# Tuning an antibody Fv against a bdelloid AMP-binding enzyme domain

The starting design is an antibody Fv modelled against an AMP-binding enzyme C-terminal domain-containing protein from Bdelloidea. Nothing here is measured: all structures and outcomes are computed predictions.

Target: MIIRGGVNIYPIEIENVIIEHPSVAEAQIFSIPDERYGEEVCAWIKLKPNAPKCEPNDITQFLTDKIAFFKIPKHIRIVDKFIMTPTGKVQKFKLSEAMVHELKERGDSKK

Starting design: VH: QVQLVQSGAEVKKPGASVKVSCKAFGYTFTKYLIHWVRQAPGQGLEWVGWIYPKYGYANYAQKFQGRVTMTRDTSISTAYMELSRLRSDDTAVYYCARLDNKLRALDIWGQGTMVTVSS VL: DIQMTQSPSSVSASVGDRVTIACRASESILLSLNWYQQRPGKAPQLLIYAADKLQSGVPSRFSGSGSGTDFTLTINSLQPEDFATYYCQQLWNRPMTFGGGTKLEIK

Folding the sequences together gives this model.
């Protein structure tokens, strides 16, 4: 559960909608710290092996008529692999740490 | 520079159709939703619908469902709104506007197209 | 749909005045509120997004405040070009909706 400005956002709800996109194989919704909202919504997306090219903006536009605007992830990344445990489980807190690092490298964290 | 340029004013009779164009300059046309918003004389702003130019997908306000069609031609970076079975209360200025998802706002507006429906 | 209510519907003021315009949402929209300025005979222009962030090129005499349901646009030291109609708009949930507008007139 993500708490954004005191509002509950459930990753599974967004993940279930995103995987309906023809190009998407898997989606991981998680949060990062945010100065204004406390938490902000992020998405990491794996594409299907032979899917048409898909950019982060395509995921945003796909969601625009399917979920409330405030639930749409602010930060979206297309990735080849998720960060996993040795047993193959996805660790969302590691994705969050990686996303924070990437945004600091780009100077995007304050937007 | 980034701008949206719309087609000229139209005068129509009740029952006719009108097609308004909106040409994008200075940005990647396929990257942003184009919204259509109308304003009757002396009135406020009313959302009509949007189109996603990359795929041509559109969504319409319930009030206009069945009478409005939104299309685009990506080769000339142009969006279109067609409104059929016109009535006198369709008289308005019709605006196209770009939605910027980073801002969550309509950041660029066309100059507007006046459509007058009179007998 | 989320209803947006602006008040007053019109206000008269003089150059140099401080003017405040209110906008109320029918349910909480947190900070998902935009303000547009429409000069007579012109298209709307984005003024403020995310409740309090000024769009590029907007003078600092404009400011926005509020969260949840109650929002305010403030113009400090009114200029001749500020006589226009102002609209609030939510982008919290589908469909987007606008306030009824506030017309700012010369006194």
């Amino acid at each position: 559960m993500i708490i954004r400005g005191g509002v509950n956002i459930y990753p599974i709800e967004i993940e279930n909608v995103i995987i309906e996109h023809p190009s998407v194989a898997e989606a991981q919704i998680f949060s990062i710290p945010d100065e204004r909202y406390g938490e902000e919504v992020c998405a990491w997306i794996k594409l299907k092996p032979n899917a048409p090219k898909c950019e982060p903006n395509d995921i945003t536009q796909f969601l625009t008529d399917k979920i409330a605007f405030f639930k749409i992830p602010k930060h979206i990344r297309i990735v080849d692999k998720f960060i996993m445990t040795p047993t193959g489980k996805v660790q969302k807190f590691k994705l969050s740490e990686a996303m924070v690092h990437e945004l600091k490298e780009r100077g995007d964290s304050k937007k | 520079q980034v701008q949206l340029v719309q087609s000229g004013a139209e005068v129509k009779k009740p029952g006719a159709s009108v097609k308004v164009s909106c040409k994008a300059f200075g940005y990647t046309f396929t990257k942003y939703l184009i919204h259509w918003v109308r304003q009757a004389p002396g009135q406020g702003l009313e959302w009509v619908g949007w189109i996603y130019p990359k795929y041509g997908y559109a969504n319409y306000a319930q009030k206009f469902q069945g009478r409005v069609t939104m299309t685009r031609d990506t080769s000339i970076s142009t969006a279109y709104m067609e409104l059929s079975r016109l009535r006198s209360d369709d008289t308005a200025v019709y605006y196209c506007a770009r939605l910027d998802n980073k801002l969550r706002a309509l950041d660029i507006w066309g100059q507007g197209t006046m459509v007058t429906v009179s007998s | 749909d989320i209803q947006m209510t602006q008040s007053p519907s019109s206000v008269s003021a003089s150059v140099g005045d401080r003017v405040t315009i209110a906008c109320r949402a029918s349910e909480s929209i947190l900070l998902s509120l935009n303000w547009y300025q429409q000069r007579p005979g012109k298209a709307p222009q984005l003024l403020i997004y995310a409740a309090d962030k000024l769009q590029s090129g907007v003078p600092s005499r404009f400011s926005g405040s509020g969260s949840g349901t109650d929002f305010t646009l403030t113009i400090n030291s009114l200029q001749p070009e500020d006589f226009a109609t102002y609209y609030c708009q939510q982008l919290w949930n589908r469909p987007m909706t606008f306030g009824g507008g506030t017309k700012l007139e010369i006194k």

The prefixes H: and L: mark the heavy and light chains, each numbered sequentially. Unprefixed residues belong to the target.

The heavy chain lies along the largely helical stretch from Asn57 to Asp65, where H:Tyr52 and H:Lys54 engage Asp58. In the light chain, L:Asp52 forms a salt bridge with Arg36, L:Trp92 rests on Val7 and Phe70, and L:Arg94 reaches Asp65, Lys66 and Phe69. Each candidate modifies the working design, the best one so far.

## H:Y32I + H:R104Y

Problem. H:Tyr32 grazes Gln61, while H:Arg104 touches Ile72 and hydrogen-bonds to its backbone. Characterise the effect of these changes on binding.

Solution. Very unfavourable: predicted binding suffers greatly. No reliable pose emerges, so contacts cannot explain the loss.

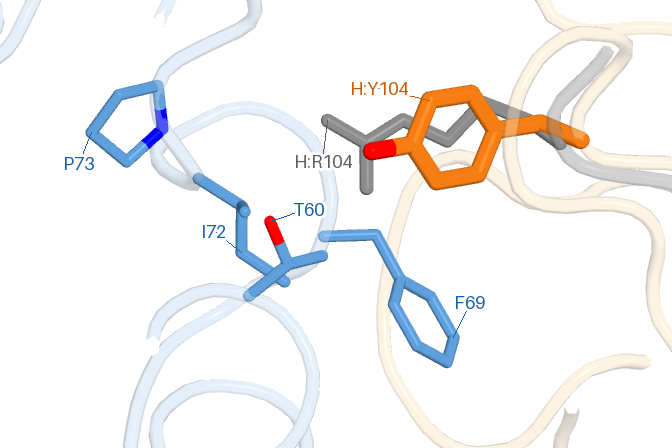
H:R104Y, with the old side chain gray, the new one orange, and target residues Thr60, Phe69, Ile72 and Pro73 blue. Here and below, any dashes link polar atoms that lie close in one sampled model; the text counts only contacts that most of the models share.

## H:Y52N + L:R94Y

Problem. H:Tyr52 hydrogen-bonds to Asp58, and L:Arg94 to the Asp65 backbone. Would these changes tighten or loosen the grip?

Solution. Loosen it sharply, in the prediction. The pose is again uncertain, and neither change can be blamed alone.

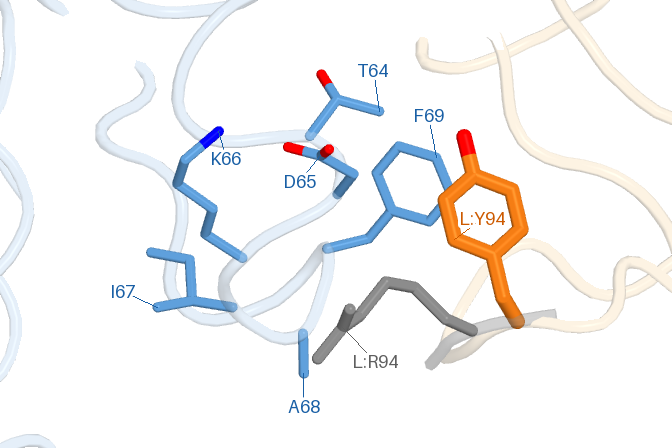
L:R94Y beside target residues Thr64 through Phe69.

## H:Y55L + L:K53R

Problem. H:Tyr55 brushes Asp58, and L:Lys53 sits near the likewise positive Arg36. Should this candidate be prioritised?

Solution. Yes, predicted binding rises, and it becomes the working design. H:Leu55 skims Asp58 and Gln61, while L:Arg53 lies against Arg36, as flat guanidinium groups can despite their charge. H:Lys54 gains a salt bridge to Glu55. These gains may outweigh packing lost elsewhere at Thr60 and Gln61, though neither change is isolated.

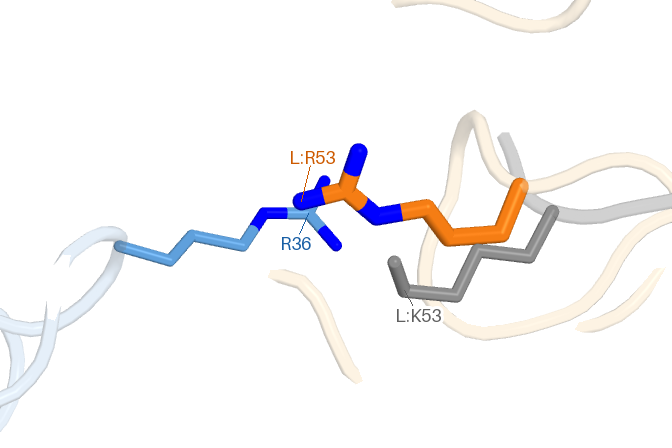
L:K53R beside target Arg36.

## H:A58K

Problem. H:Ala58 has no lasting target contact. If this variant were made, would it lose grip?

Solution. No, its modelled grip tightens, and the change is kept. The lysine makes no stable contact either, but H:Trp50 gains a hydrogen bond to Asp65 and H:Tyr52 one to Asn57, while H:Leu33 replaces H:Trp50 against Gln61. The benefit seems indirect, perhaps through the seating of CDR-H2.

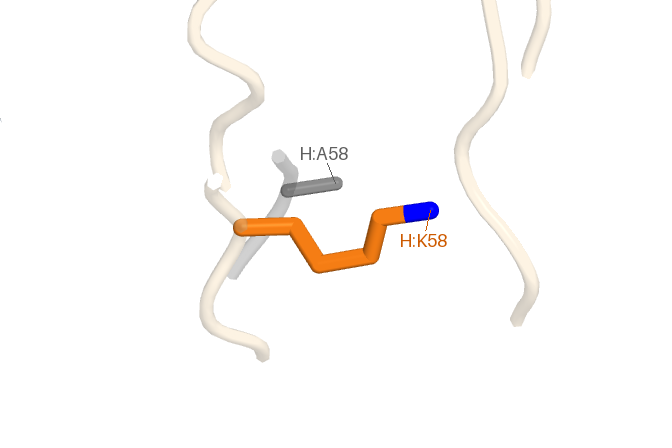
H:A58K, with no target residue near enough to draw.

## L:L91E + L:R94M

Problem. L:Leu91 and L:Arg94 both touch Phe69, and the arginine now hydrogen-bonds to the backbone of Asp65, Lys66 and Ile67. Characterise the effect of replacing both.

Solution. Very unfavourable: computed binding drops steeply. L:Glu91 still meets Phe69, but L:Met94 finds no stable contact. Vacating that target loop may be the cost, though this pair alone cannot show it.

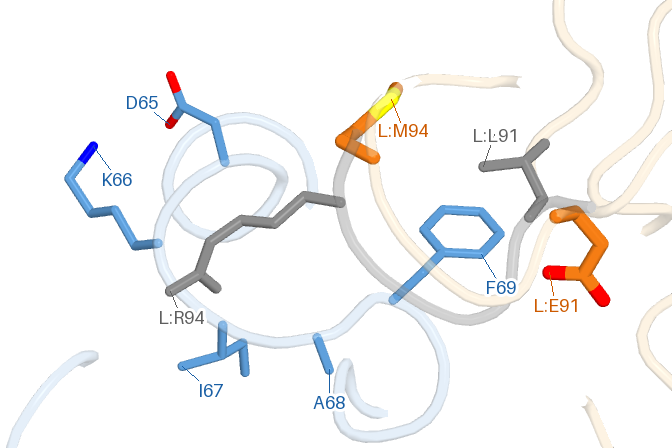
L:R94M and L:L91E beside target residues Asp65 through Phe69.

## L:R94W

Problem. L:Arg94 lies along Asp65, Lys66, Ile67 and Phe69. Would tryptophan tighten or loosen the grip?

Solution. It is predicted to loosen it. Tryptophan touches Thr64, Asp65 and Phe69, and H:Tyr57 loses its hydrogen bond to His21. The bulky ring probably fits this loop less well.

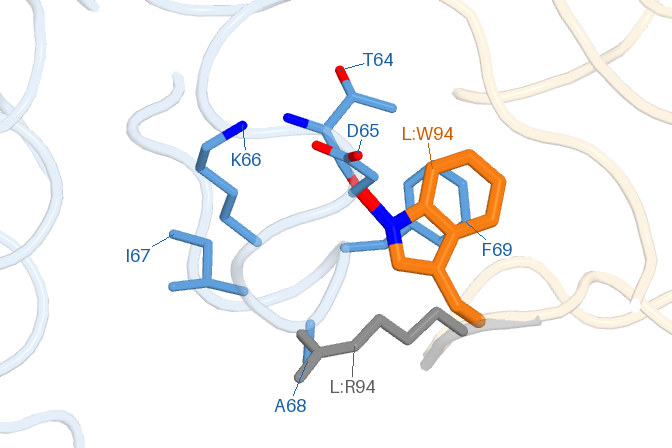
L:R94W beside target residues Thr64 through Phe69.

## H:Y52S + L:P95L

Problem. H:Tyr52 hydrogen-bonds to Asn57 and Asp58 and leans on Gln61, while L:Pro95 grazes Phe69. Does this candidate deserve priority?

Solution. No, expected binding falls sharply. H:Ser52 bonds to Gln61 instead, L:Leu95 has no lasting contact, and hydrogen bonds to Asp65 and His21 disappear elsewhere. Serine's short reach, the loss of proline's rigidity, or both could be responsible.

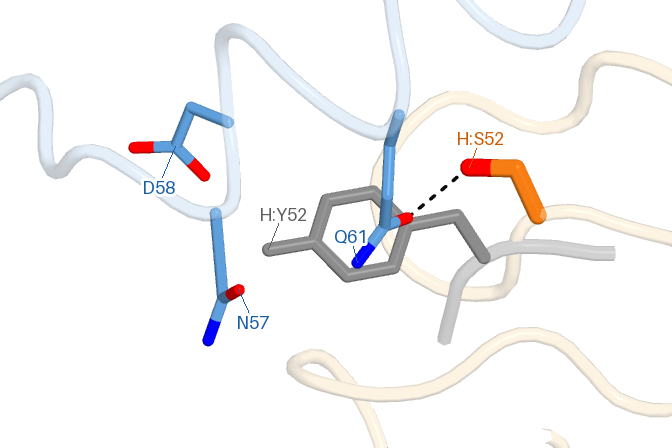
H:Y52S beside target Asn57, Asp58 and Gln61.

## H:R104H

Problem. H:Arg104 hydrogen-bonds to the backbone of Phe69 and Ile72. Would a histidine variant lose grip?

Solution. No, its predicted grip stays about the same, and arginine remains. Histidine settles against Phe69, which may offset the lost bonds.

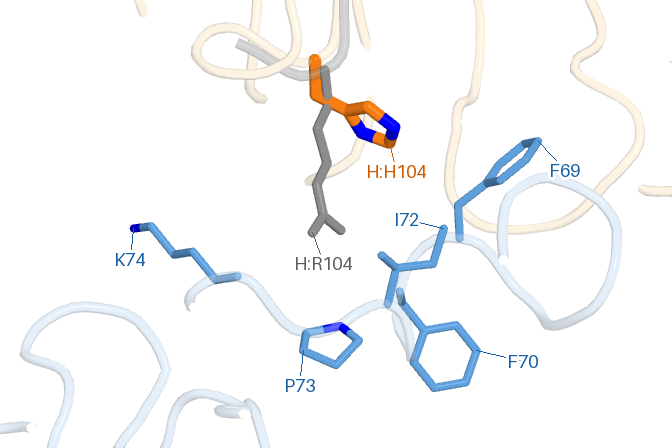
H:R104H beside target Phe69, Phe70 and Ile72 through Lys74.

## L:R94P

Problem. L:Arg94 bonds to the backbone from Asp65 to Ile67. Characterise the effect of proline on binding.

Solution. Neutral: modelled binding is essentially unaltered, so the working design stands. Proline nestles against Asp65, Ala68 and Phe69. It cannot donate hydrogen bonds, which suggests that a good fit can substitute for them here.

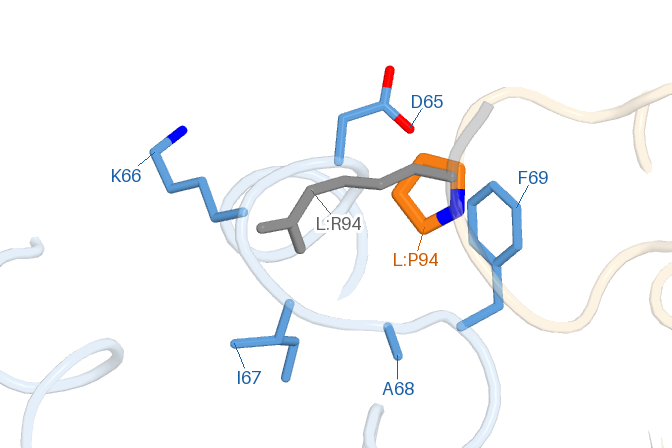
L:R94P beside target residues Asp65 through Phe69.

## L:P95N

Problem. L:Pro95 only brushes Phe69. Would asparagine tighten or loosen the grip?

Solution. Loosen it greatly, by prediction. Asparagine holds no steady contact, and the heavy chain loses hydrogen bonds to Asp65 and His21, as in the candidate containing L:P95L. Proline probably shapes CDR-L3 and thereby supports the neighbouring heavy-chain loop.

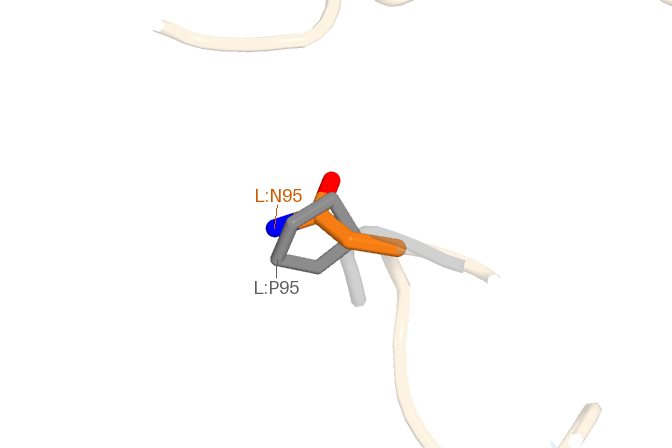
L:P95N, with no target residue near enough to draw.

## L:L91E

Problem. L:Leu91 rests against Phe69. Should glutamate alone be prioritised?

Solution. Yes, predicted binding rises, and the change joins the working design. Glutamate hardly reaches Phe69, but H:Asn101 gains a hydrogen bond to Gln61, while H:Trp50 and H:Asn59 lose theirs to Asp65. That trade does not clearly explain the gain. The result does point to methionine as the likely liability in L:L91E + L:R94M.

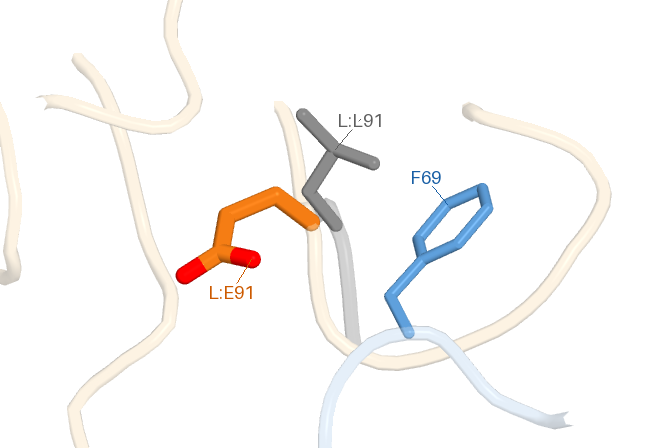
L:L91E beside target Phe69.

## L:N93Y

Problem. L:Asn93 sits against Ala68. If the tyrosine variant were made, would it lose grip?

Solution. Yes, its computed grip loosens severely. Tyrosine still touches Ala68, and L:Glu91 gains packing with Phe69, so the contacts offer little explanation. The large ring may strain this part of CDR-L3.

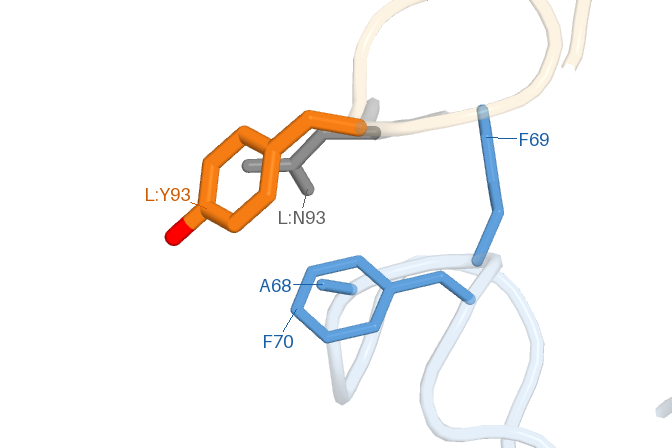
L:N93Y beside target Ala68, Phe69 and Phe70.

## H:Y57L + L:R94N

Problem. H:Tyr57 hydrogen-bonds to His21 and covers Gln61 and Phe62, while L:Arg94 spans Asp65 to Ile67 and Phe69. Characterise the effect of these changes.

Solution. Very unfavourable: predicted binding suffers heavily. H:Leu57 merely skims Gln61 and Phe62, and L:Asn94 retains only Phe69. Both shorter side chains cover less of the target, and either could contribute.

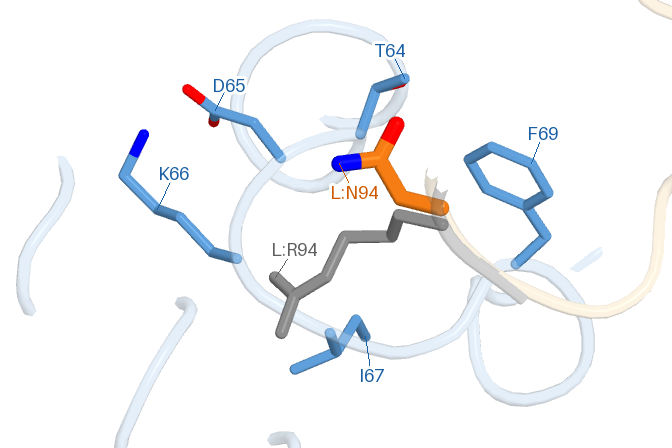
L:R94N beside target Thr64 through Ile67 and Phe69.

## H:L33Q

Problem. H:Leu33 lies against Gln61. Would glutamine tighten or loosen the grip?

Solution. It is expected to loosen it greatly. Glutamine hydrogen-bonds to Gln61 and Thr64, and Asp65 gains polar partners. However, H:Tyr57 loses its bond to His21, and H:Tyr52 and H:Asn59 lose packing. The new bonds may not repay the cost of stripping water from an amide and disturbing its neighbours.

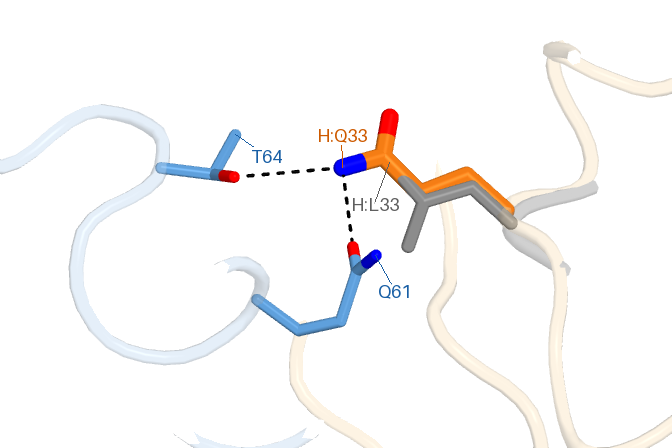
H:L33Q beside target Gln61 and Thr64.

## L:R94K

Problem. L:Arg94 now hydrogen-bonds to the backbone of Asp65 and Lys66. Should lysine be prioritised?

Solution. There is no particular reason to: predicted binding is about level, and arginine stays. Lysine loses those bonds but still lies along Asp65, Lys66, Ile67 and Phe69, again suggesting that fit matters most.

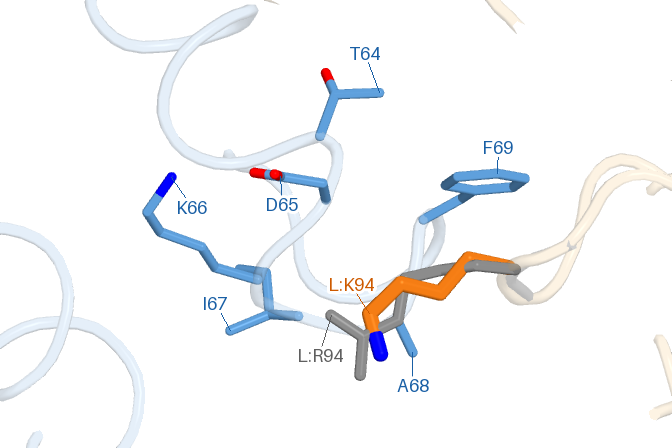
L:R94K beside target residues Thr64 through Phe69.

## H:N59F + L:D52I

Problem. H:Asn59 touches Asp65, and L:Asp52 pairs with Arg36. Would this variant lose grip?

Solution. Yes, its modelled grip loosens sharply. H:Phe59 still meets Asp65, but Arg36 loses both the salt bridge and its hydrogen bond to the L:Ala50 backbone. That is a plausible cause, though placing a nonpolar ring beside Asp65 could also hurt.

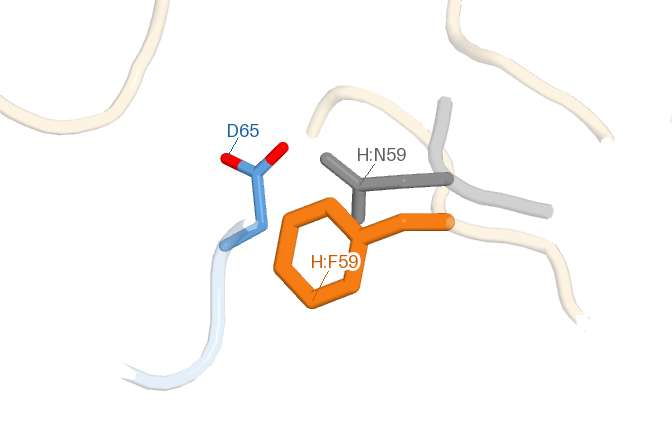
H:N59F beside target Asp65.

## H:R104I

Problem. In the working design, H:Arg104 only grazes Phe69. Characterise the effect of isoleucine on binding.

Solution. Very unfavourable: predicted binding falls far. Isoleucine makes no lasting contact, but so small a contact loss hardly explains the drop. Given the earlier tolerance of histidine, a nonpolar, beta-branched residue may suit CDR-H3 poorly.

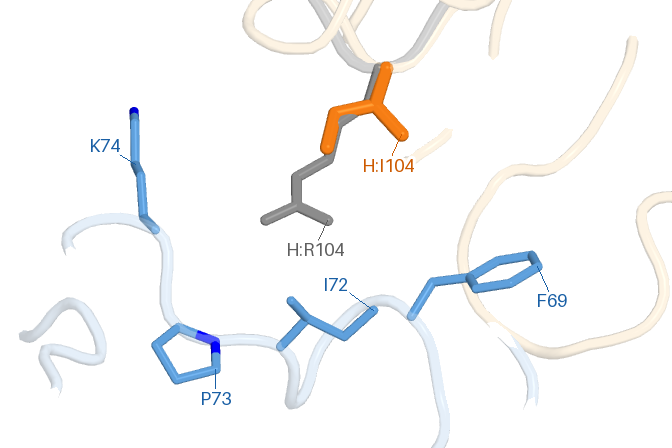
H:R104I beside target Phe69 and Ile72 through Lys74.

## The final design and what the target wants

The best design carries H:Y55L + H:A58K + L:K53R + L:L91E and is predicted to bind far better than the start, with a confidently modelled interface.

Final design: VH: QVQLVQSGAEVKKPGASVKVSCKAFGYTFTKYLIHWVRQAPGQGLEWVGWIYPKLGYKNYAQKFQGRVTMTRDTSISTAYMELSRLRSDDTAVYYCARLDNKLRALDIWGQGTMVTVSS VL: DIQMTQSPSSVSASVGDRVTIACRASESILLSLNWYQQRPGKAPQLLIYAADRLQSGVPSRFSGSGSGTDFTLTINSLQPEDFATYYCQQEWNRPMTFGGGTKLEIK

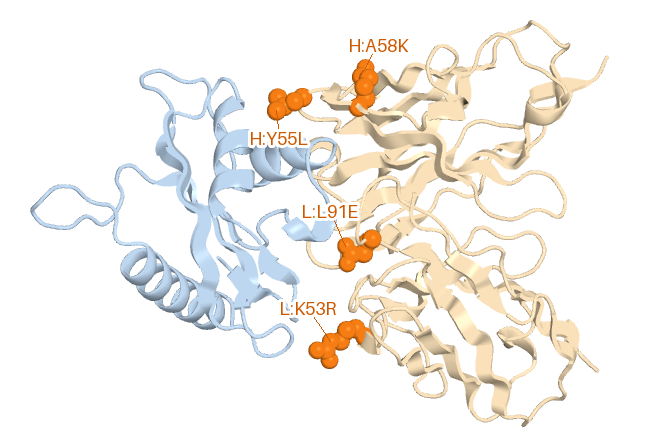
The final complex, with the target pale blue, the binder pale orange and side chains that differ from the start as orange spheres.

Along the target helix, the predictions favour nonpolar leucine at H:33 and a positive H:Lys54 facing Glu55 and Asp58. Tyrosines at H:52 and H:57 supply both packing and hydrogen bonds, although each is replaced only in paired changes. Around Arg36, the favoured arrangement has an acidic L:Asp52 and an adjoining L:Arg53, whose benefit cannot be separated from that of H:Leu55.

From Asp65 to Phe70, the interface rests on CDR-L3: the untested aromatic L:Trp92, a compact L:Asn93, and a close-fitting arginine, lysine or proline at L:94. With little or no direct contact, the predictions also favour L:Pro95, H:Lys58, L:Glu91 and H:Arg104, where histidine is tolerated too.

They disfavour bulky rings at L:93 and L:94, loss of L:Pro95, isoleucine at H:104, and glutamine at H:33 despite its extra hydrogen bonds.